# Shaping a minibinder against a DNA replication protein

A single arginine, long and positively charged, projected from a helix at the binding site of the target, a DNA replication protein. Much of the remaining site was made of loops, bearing leucines, isoleucines and prolines among polar residues.

Target sequence: MEQLTRKERLVLGLIPAGCKQAVHKRRLAELTGLSEREAREIIYHLVVEHGLPIGSSTEPGTGGYFIITSAEDMEIATRHLRPRAVKIFKRARALERIAQTMFDKHFKLVLDK

Starting binder, 94 residues: MNLKKLQEEALKEARELAKGFAKLYAKVFGLSKEEQEKFVKEFMKEVDKIAEKRIKKKPPKNKEELKEQAGDLKNLFASGAFHLEFYEKFKEKQ

The predicted pose of the binder on its target:
Amino acid sequence: MEQLTRKERLVLGLIPAGCKQAVHKRRLAELTGLSEREAREIIYHLVVEHGLPIGSSTEPGTGGYFIITSAEDMEIATRHLRPRAVKIFKRARALERIAQTMFDKHFKLVLDK
Amino acid sequence: MNLKKLQEEALKEARELAKGFAKLYAKVFGLSKEEQEKFVKEFMKEVDKIAEKRIKKKPPKNKEELKEQAGDLKNLFASGAFHLEFYEKFKEKQ
Repeated sequence: MEQLTRKERLVLGLIPAGCKQAVHKRRLAELTGLSEREAREIIYHLVVEHGLPIGSSTEPGTGGYFIITSAEDMEIATRHLRPRAVKIFKRARALERIAQTMFDKHFKLVLDK
Repeated sequence: MNLKKLQEEALKEARELAKGFAKLYAKVFGLSKEEQEKFVKEFMKEVDKIAEKRIKKKPPKNKEELKEQAGDLKNLFASGAFHLEFYEKFKEKQ
């Protein structure tokens, strides 16, 4: 149970509720003085570690962050996540199988946890 | 369904959403269990005050205005800025 950092509070205070009100990633970076990558990492932490329901839109013409307040918001925020995660997992599993056929049983695959 | 009943349903939904976010933000702010209960209770008093004031100031005339007002309330009560502001006031009283 850790308190929000100063940067986390700054970012959180700029994320509007609802997908139609989403703040563009570039705009958020400009307002906070953070890079887009830094802001994305802070938002990831807000979601994963603090449980805040922050989504992003990846639709053409708009890439932005919003607090999820409806089923529509949730659908927008998540519709591409599972297919992408499945593809990444399949690639990792394929590489693990290749490694198992190419190396003896003493070589252990190190998966980042 | 008449406008008054639709408004009652929309406000109930907005209140439920507001309470859910208040509980979430209370944990995010690192409040103790006792403080979380007090935070949520006081936040919901502010929610009811704001909702009542906005409806009195600009009563919705039709379904479209009702949906817009309810959406604006939900967005306000979910927003990080609103909760951060409320949290600062809450902490000052403690």

The binder's first helix laid L17, F21, L24, Y25, V28 and F29 across a largely nonpolar surface formed by target L4, L12, H50, L52, P53, I67 and T69. In its third helix, N75 met target A17, while A81 and L84 in its fourth met target G13 and R9, respectively.

None of these binders was made or assayed; all structures and outcomes were computed. Each candidate introduced substitutions into the template, the best binder up to that point, and was compared with it.

## 1. V28→A

With V28→A in the first helix, the modelled interface improved. Valine had touched target L4, H50 and L52, whereas alanine kept only L52, and binder L24 lost its own contact with that leucine. Fewer contacts did not explain the gain, although a β-branched side chain may have been awkward here, and alanine generally suits helices better. This candidate became the template.

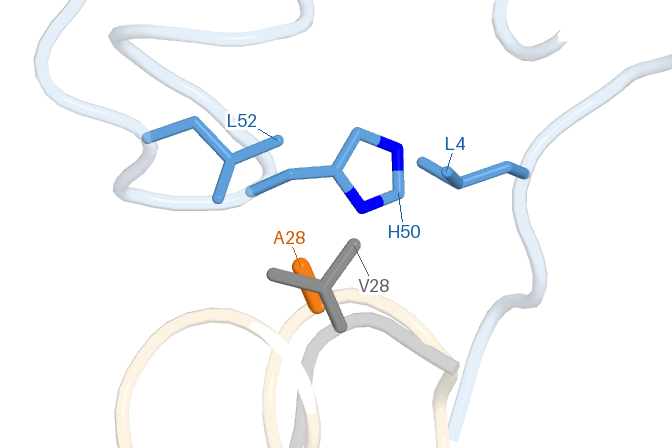
V28→A, with the old side chain in gray, the new one in orange, and target L4, H50 and L52 in blue. The close-ups each come from a single predicted structure, whose polar contacts are dashed; a bond that most other predictions lack is treated as absent in the text.

## 2. L24→S

L24→S, also in the first helix, was predicted to weaken binding. Leucine had rested against target P53, while serine only grazed target L52. A short polar side chain probably left the nonpolar proline ring poorly covered, and the template kept its leucine.

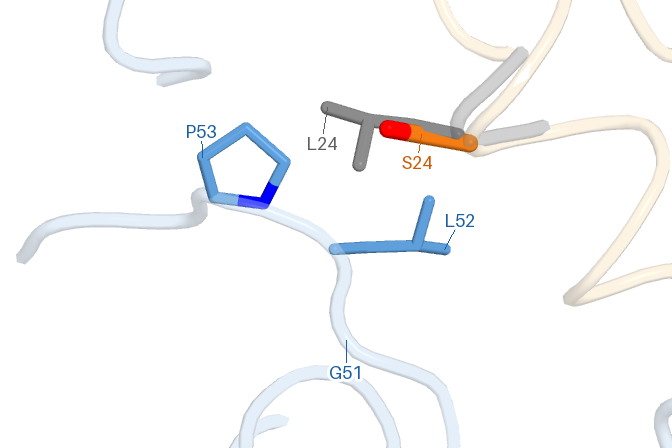
L24→S beside target G51, L52 and P53.

## 3. L31→W

The loop substitution L31→W underperformed badly in silico. Leucine had merely brushed target M1, and tryptophan found no lasting partner. So small a contact change could not account for the loss; perhaps the bulky indole disturbed the binder's own packing.

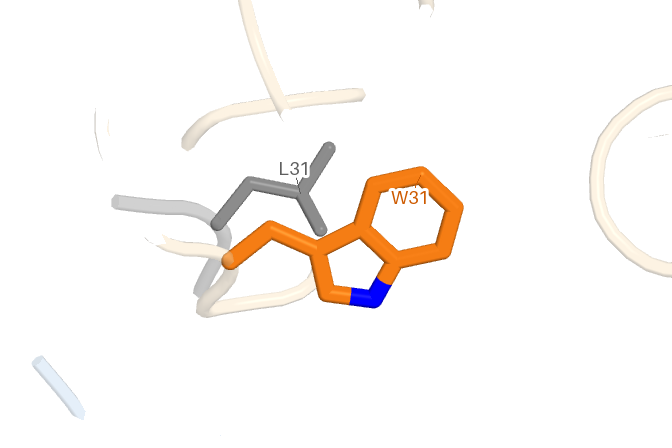
L31→W, with no target residue near enough to be drawn.

## 4. Y25→F/A28→I

Y25→F/A28→I was expected to reduce affinity. Phenylalanine preserved the tyrosine's contacts with target L12 and L52, and isoleucine reached target L4, H50 and L52, as valine once had. Binder L24 shifted from target P53 to G51 and L52, and binder N75 gained a hydrogen bond to target T69. Bulk at position 28 may have displaced the helix, but the missing hydroxyl could also have mattered.

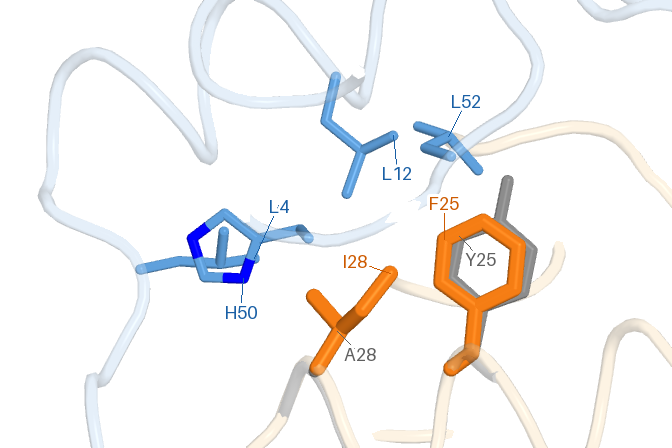
Y25→F/A28→I near target L4, L12, H50 and L52, with the old binder overlaid on the new pose.

## 5. Y25→F/N75→A

When Y25→F/N75→A was introduced, the modelled interface deteriorated. The ring again lay against target L12 and L52, but alanine in the third helix scarcely reached target A17, where asparagine had packed. Both candidates with F25 had fallen short, hinting at a use for the hydroxyl, though neither tested it alone.

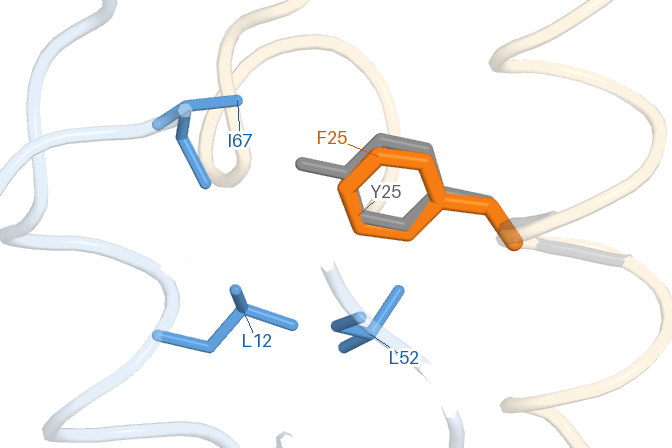
Y25→F with target L12, L52 and I67.

## 6. L24→F/A78→N

L24→F/A78→N was predicted to diminish binding sharply. In the template, L24 covered target P53, and A78 in the third helix lightly touched target A17, I67 and T69. The candidate could not be placed reliably on the target, so its contacts were unknown. Both side chains grew, and either might have prevented a close fit.

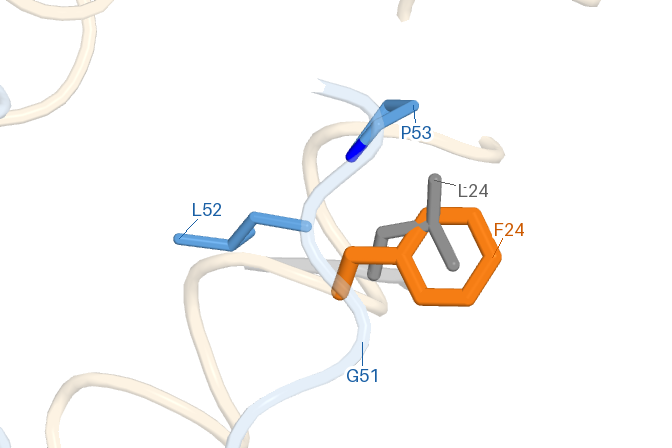
L24→F next to target G51, L52 and P53.

## 7. Y25→K/A28→I

The pair Y25→K/A28→I underperformed by a wide margin in silico, and no dependable bound arrangement emerged. Both original residues had contacted target L52, with Y25 also covering target L12. Since I28 had been less costly alongside F25, the likely extra burden was a charged lysine replacing a ring against two leucines.

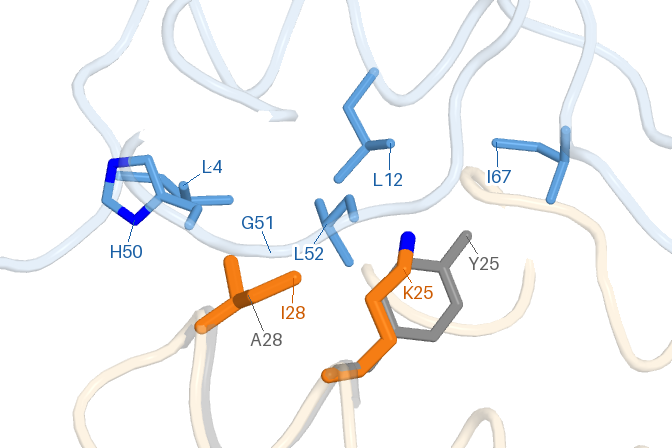
Y25→K/A28→I overlaid on the template's pose, among target L4, L12, H50, L52 and I67.

## 8. F21→M/G30→K

F21→M/G30→K left predicted binding about the same. In the first helix, phenylalanine had spanned target P53, I67 and T69, of which methionine retained only P53. In the loop, lysine lay along target E2 and Q3, where glycine had skimmed M1 and E2. The changes may have offset each other or both mattered little, and neither was kept.

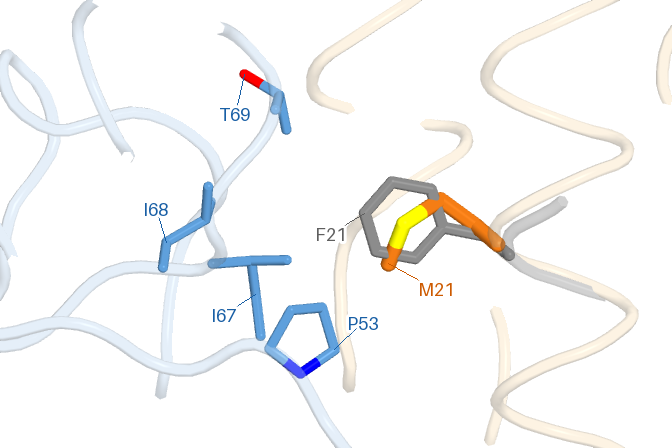
F21→M facing target P53, I67, I68 and T69.

## 9. F21→L/L84→M

F21→L/L84→M roughly matched the template in silico and was not adopted. Leucine held target P53 and I67 but gave up T69, while methionine met target R9 and L12, as L84 had in the template. Binder G80 gained a backbone-to-backbone hydrogen bond with target I15, and binder A81 lost its packing against target G13. An aromatic ring appeared dispensable at position 21.

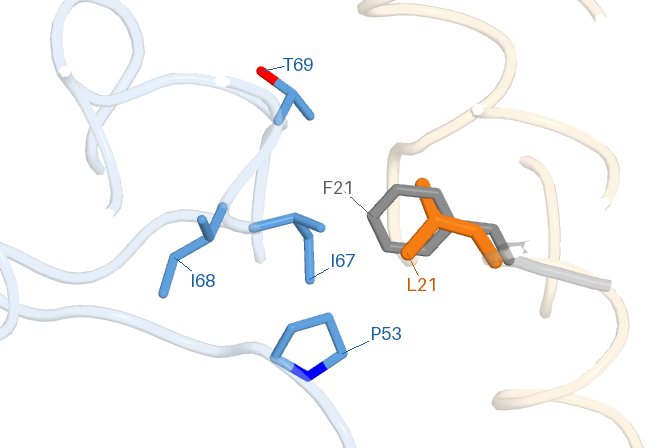
F21→L alongside target P53, I67, I68 and T69.

## 10. N75→D

With N75→D, expected affinity hardly moved. Aspartate, similar in shape to asparagine, stayed against target A17 and added a hydrogen bond to target Q21. Such a bond may only repay the cost of taking polar groups away from water. The template retained N75.

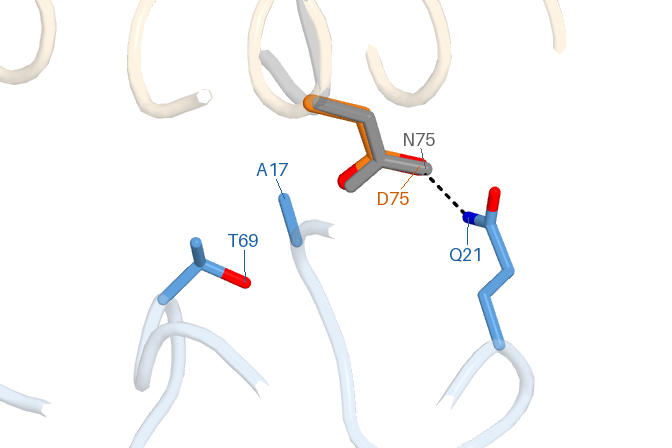
N75→D with target A17, Q21 and T69.

## 11. F21→L/E88→D

F21→L/E88→D was predicted to strengthen binding. In the fourth helix, glutamate had lacked a stable partner, but the shorter aspartate formed a salt bridge with target R9. Leucine kept target P53 while releasing I67 and T69. Once more, binder G80 bonded to the backbone of target I15 as binder A81 eased off target G13.

Comparison with candidate 9 suggested that the salt bridge helped, though D88 was never tried alone. Both substitutions entered the template.

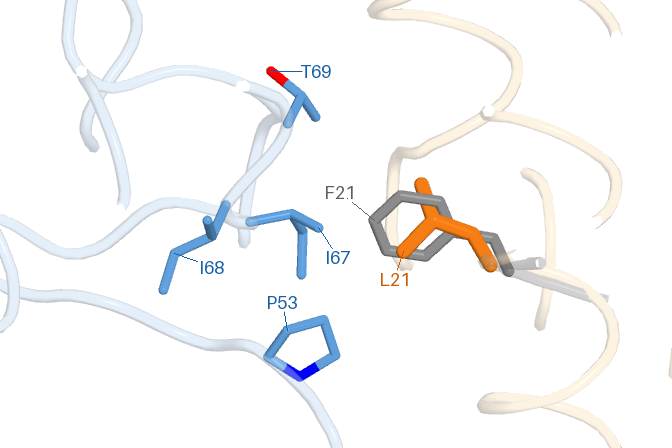
F21→L near target P53, I67, I68 and T69.

## 12. K5→E/H83→N

After K5→E/H83→N, the modelled interface was essentially unchanged. These positions, in the first and fourth helices, made no persistent contact with the target before or after, which probably explained why even a charge reversal had so little effect. Neither was carried forward.

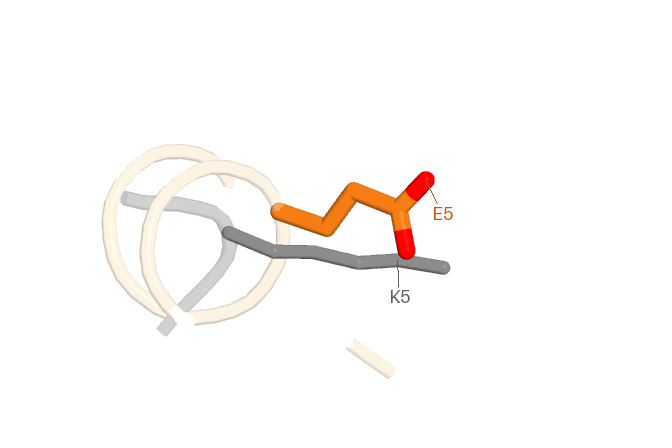
K5→E, with no target residue within drawing range.

## 13. A78→P/L84→E

A78→P/L84→E was predicted to diminish binding. Glutamate made a salt bridge with target R9 but abandoned the leucine's contact with target L12. Proline pressed against target A17 and T69, which alanine had only brushed. Binder F29 and Y87 also settled against target R9, while binder N75 lost target A17. The added contacts may have been outweighed by lost hydrophobic cover or by proline straining the third helix.

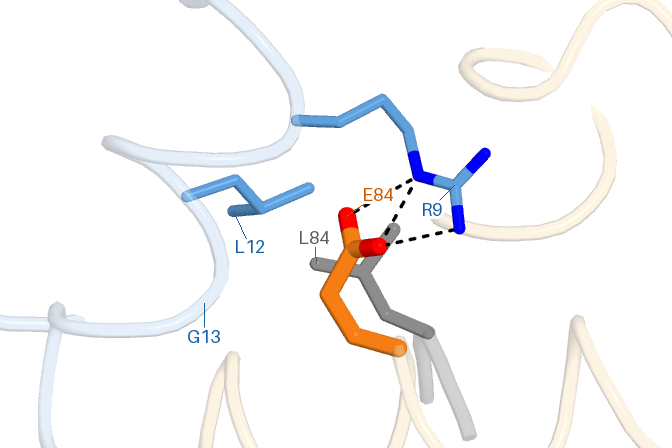
L84→E beside target R9, L12 and G13.

## 14. Y25→K/L84→K

Y25→K/L84→K was expected to reduce affinity greatly, and it yielded no trustworthy bound structure. Y25 had covered target L12 and L52, and L84 had met target R9 and L12. Two nonpolar partners of that shared leucine thus became charged, and K84 may also have repelled the arginine. The result echoed the earlier K25 candidate without isolating either lysine.

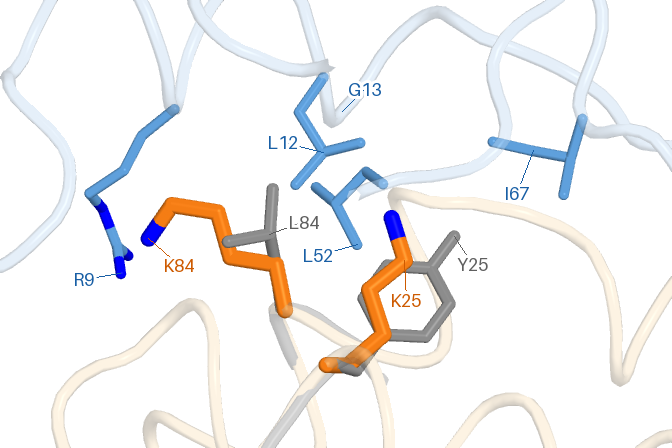
Y25→K/L84→K superimposed on the template's pose, with target R9, L12, G13, L52 and I67.

## 15. N75→Q/Y87→Q

The candidate carrying N75→Q/Y87→Q underperformed in silico. Q75 kept target A17 and extended to target Q21. In the fourth helix, Q87 hydrogen-bonded to target R9, where tyrosine had made glancing contact with Q3 and R9. These gains did not explain the outcome, though ordering two flexible glutamines might have carried a cost.

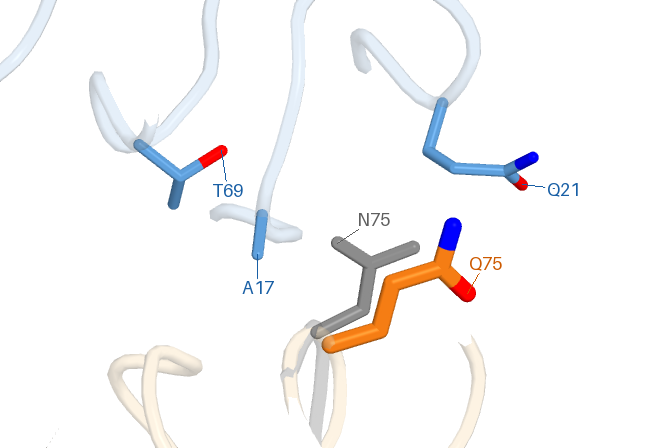
N75→Q near target A17, Q21 and T69.

## 16. A81→T

With A81→T in the fourth helix, the modelled interface deteriorated. Alanine had sat just within reach of target L12 and G13, and threonine packed directly against G13. Because glycine has no side chain, the larger, branched threonine may have crowded the target's backbone, and it also suits a helix less well.

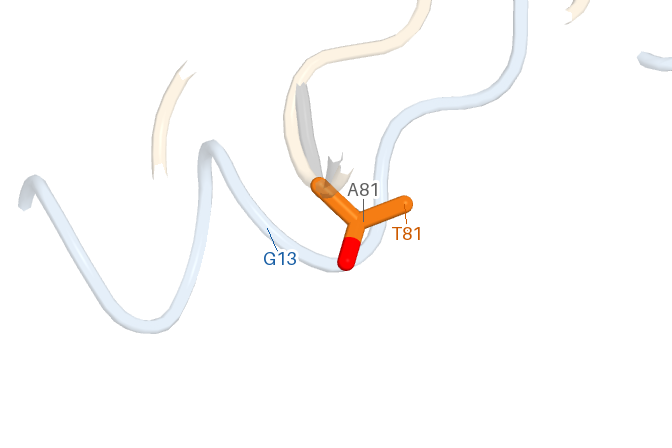
A81→T opposite target G13.

## 17. L24→T/A28→Y

L24→T/A28→Y was predicted to weaken binding severely, leaving the binder's placement uncertain. In this template, L24 lay against target P53, and A28 against target H50 and L52. Earlier candidates had argued against a small polar residue at 24 and bulk at 28, and this pair plausibly combined both problems.

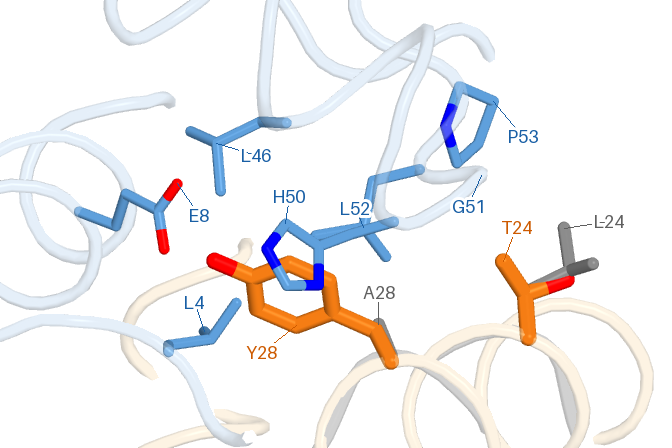
L24→T/A28→Y laid over the template's pose, with target residues including L4, H50, G51, L52 and P53.

## 18. L17→I/L21→F

L17→I/L21→F, both in the first helix, was expected to reduce affinity. Isoleucine lost the leucine's contact with target T69. Phenylalanine again reached target I67 and T69 as well as P53, but the hydrogen bond between binder G80 and target I15 disappeared. That bond had appeared both times L21 was introduced, so the larger ring may have held the backbones apart. Either substitution could have caused the decline.

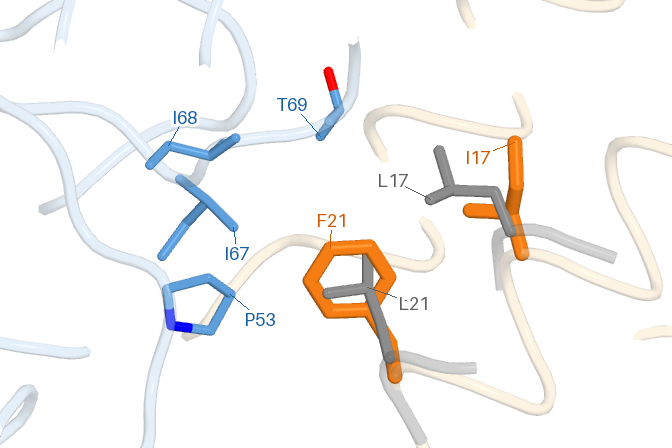
L17→I/L21→F with target P53, I67, I68 and T69.

## 19. L17→V/A78→G

L17→V/A78→G was predicted to boost binding. Valine maintained the contact with target T69, while glycine still skimmed target A17 and I67 but no longer T69. Binder L21 gained packing against target I67. Trimming both side chains perhaps let the helices settle closer, though their contributions were not separated. Both were kept.

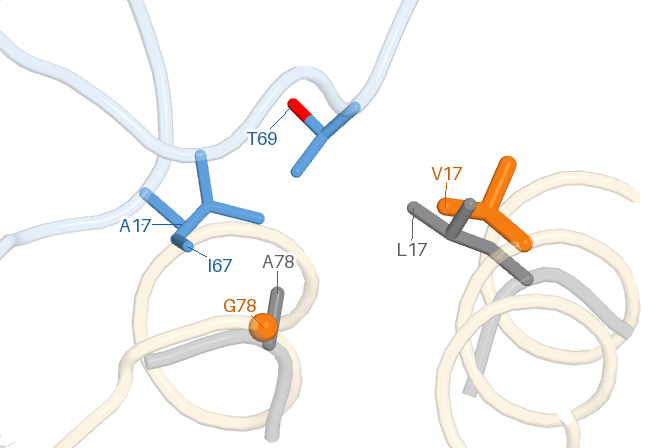
L17→V/A78→G with target A17, I67 and T69.

## What the target wanted from a binder

Candidate 19 was the best overall. Carrying L17→V/F21→L/V28→A/A78→G/E88→D, it far outperformed the starting binder in silico, and its interface was modelled with confidence.

Final sequence: MNLKKLQEEALKEAREVAKGLAKLYAKAFGLSKEEQEKFVKEFMKEVDKIAEKRIKKKPPKNKEELKEQAGDLKNLFGSGAFHLEFYDKFKEKQ

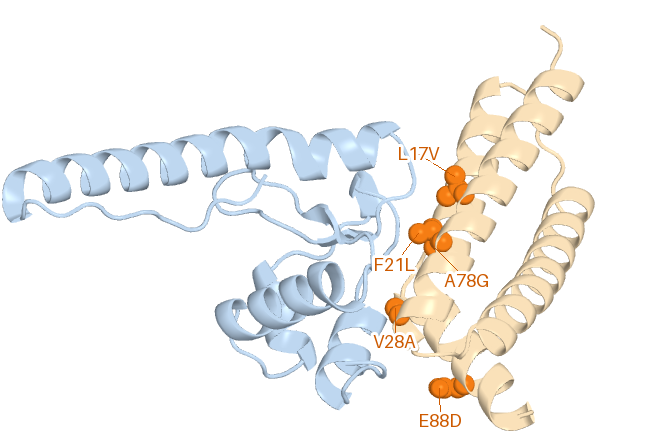
The whole final complex, with the target in pale blue, the binder in pale orange, and side chains that differ from the start as orange spheres.

The predictions favored a nonpolar face of moderate bulk on the binder's first helix: V17 on target T69, L21 on target P53 and I67, L24 on target P53, Y25 on target L12 and L52, and F29 on target L4. Position 28, against target H50 and L52, did best as alanine, the only gain traced to a single substitution.

In the fourth helix, they favored a nonpolar residue at 84 against target R9 and L12, with D88 supplying the arginine's countercharge. Small residues suited positions 78 and 81, and binder G30 and G80 made backbone hydrogen bonds with target E2 and I15, respectively.

The predictions disfavored serine at 24, tryptophan at 31 and threonine at 81. With less certainty, because the substitutions came in pairs, they also argued against replacing Y25, especially with lysine, enlarging 24, 28 or 78, and placing a charge at 84. Extra side-chain hydrogen bonds did not reliably help, and predicted binding was best when compact side chains accompanied intact hydrophobic cover.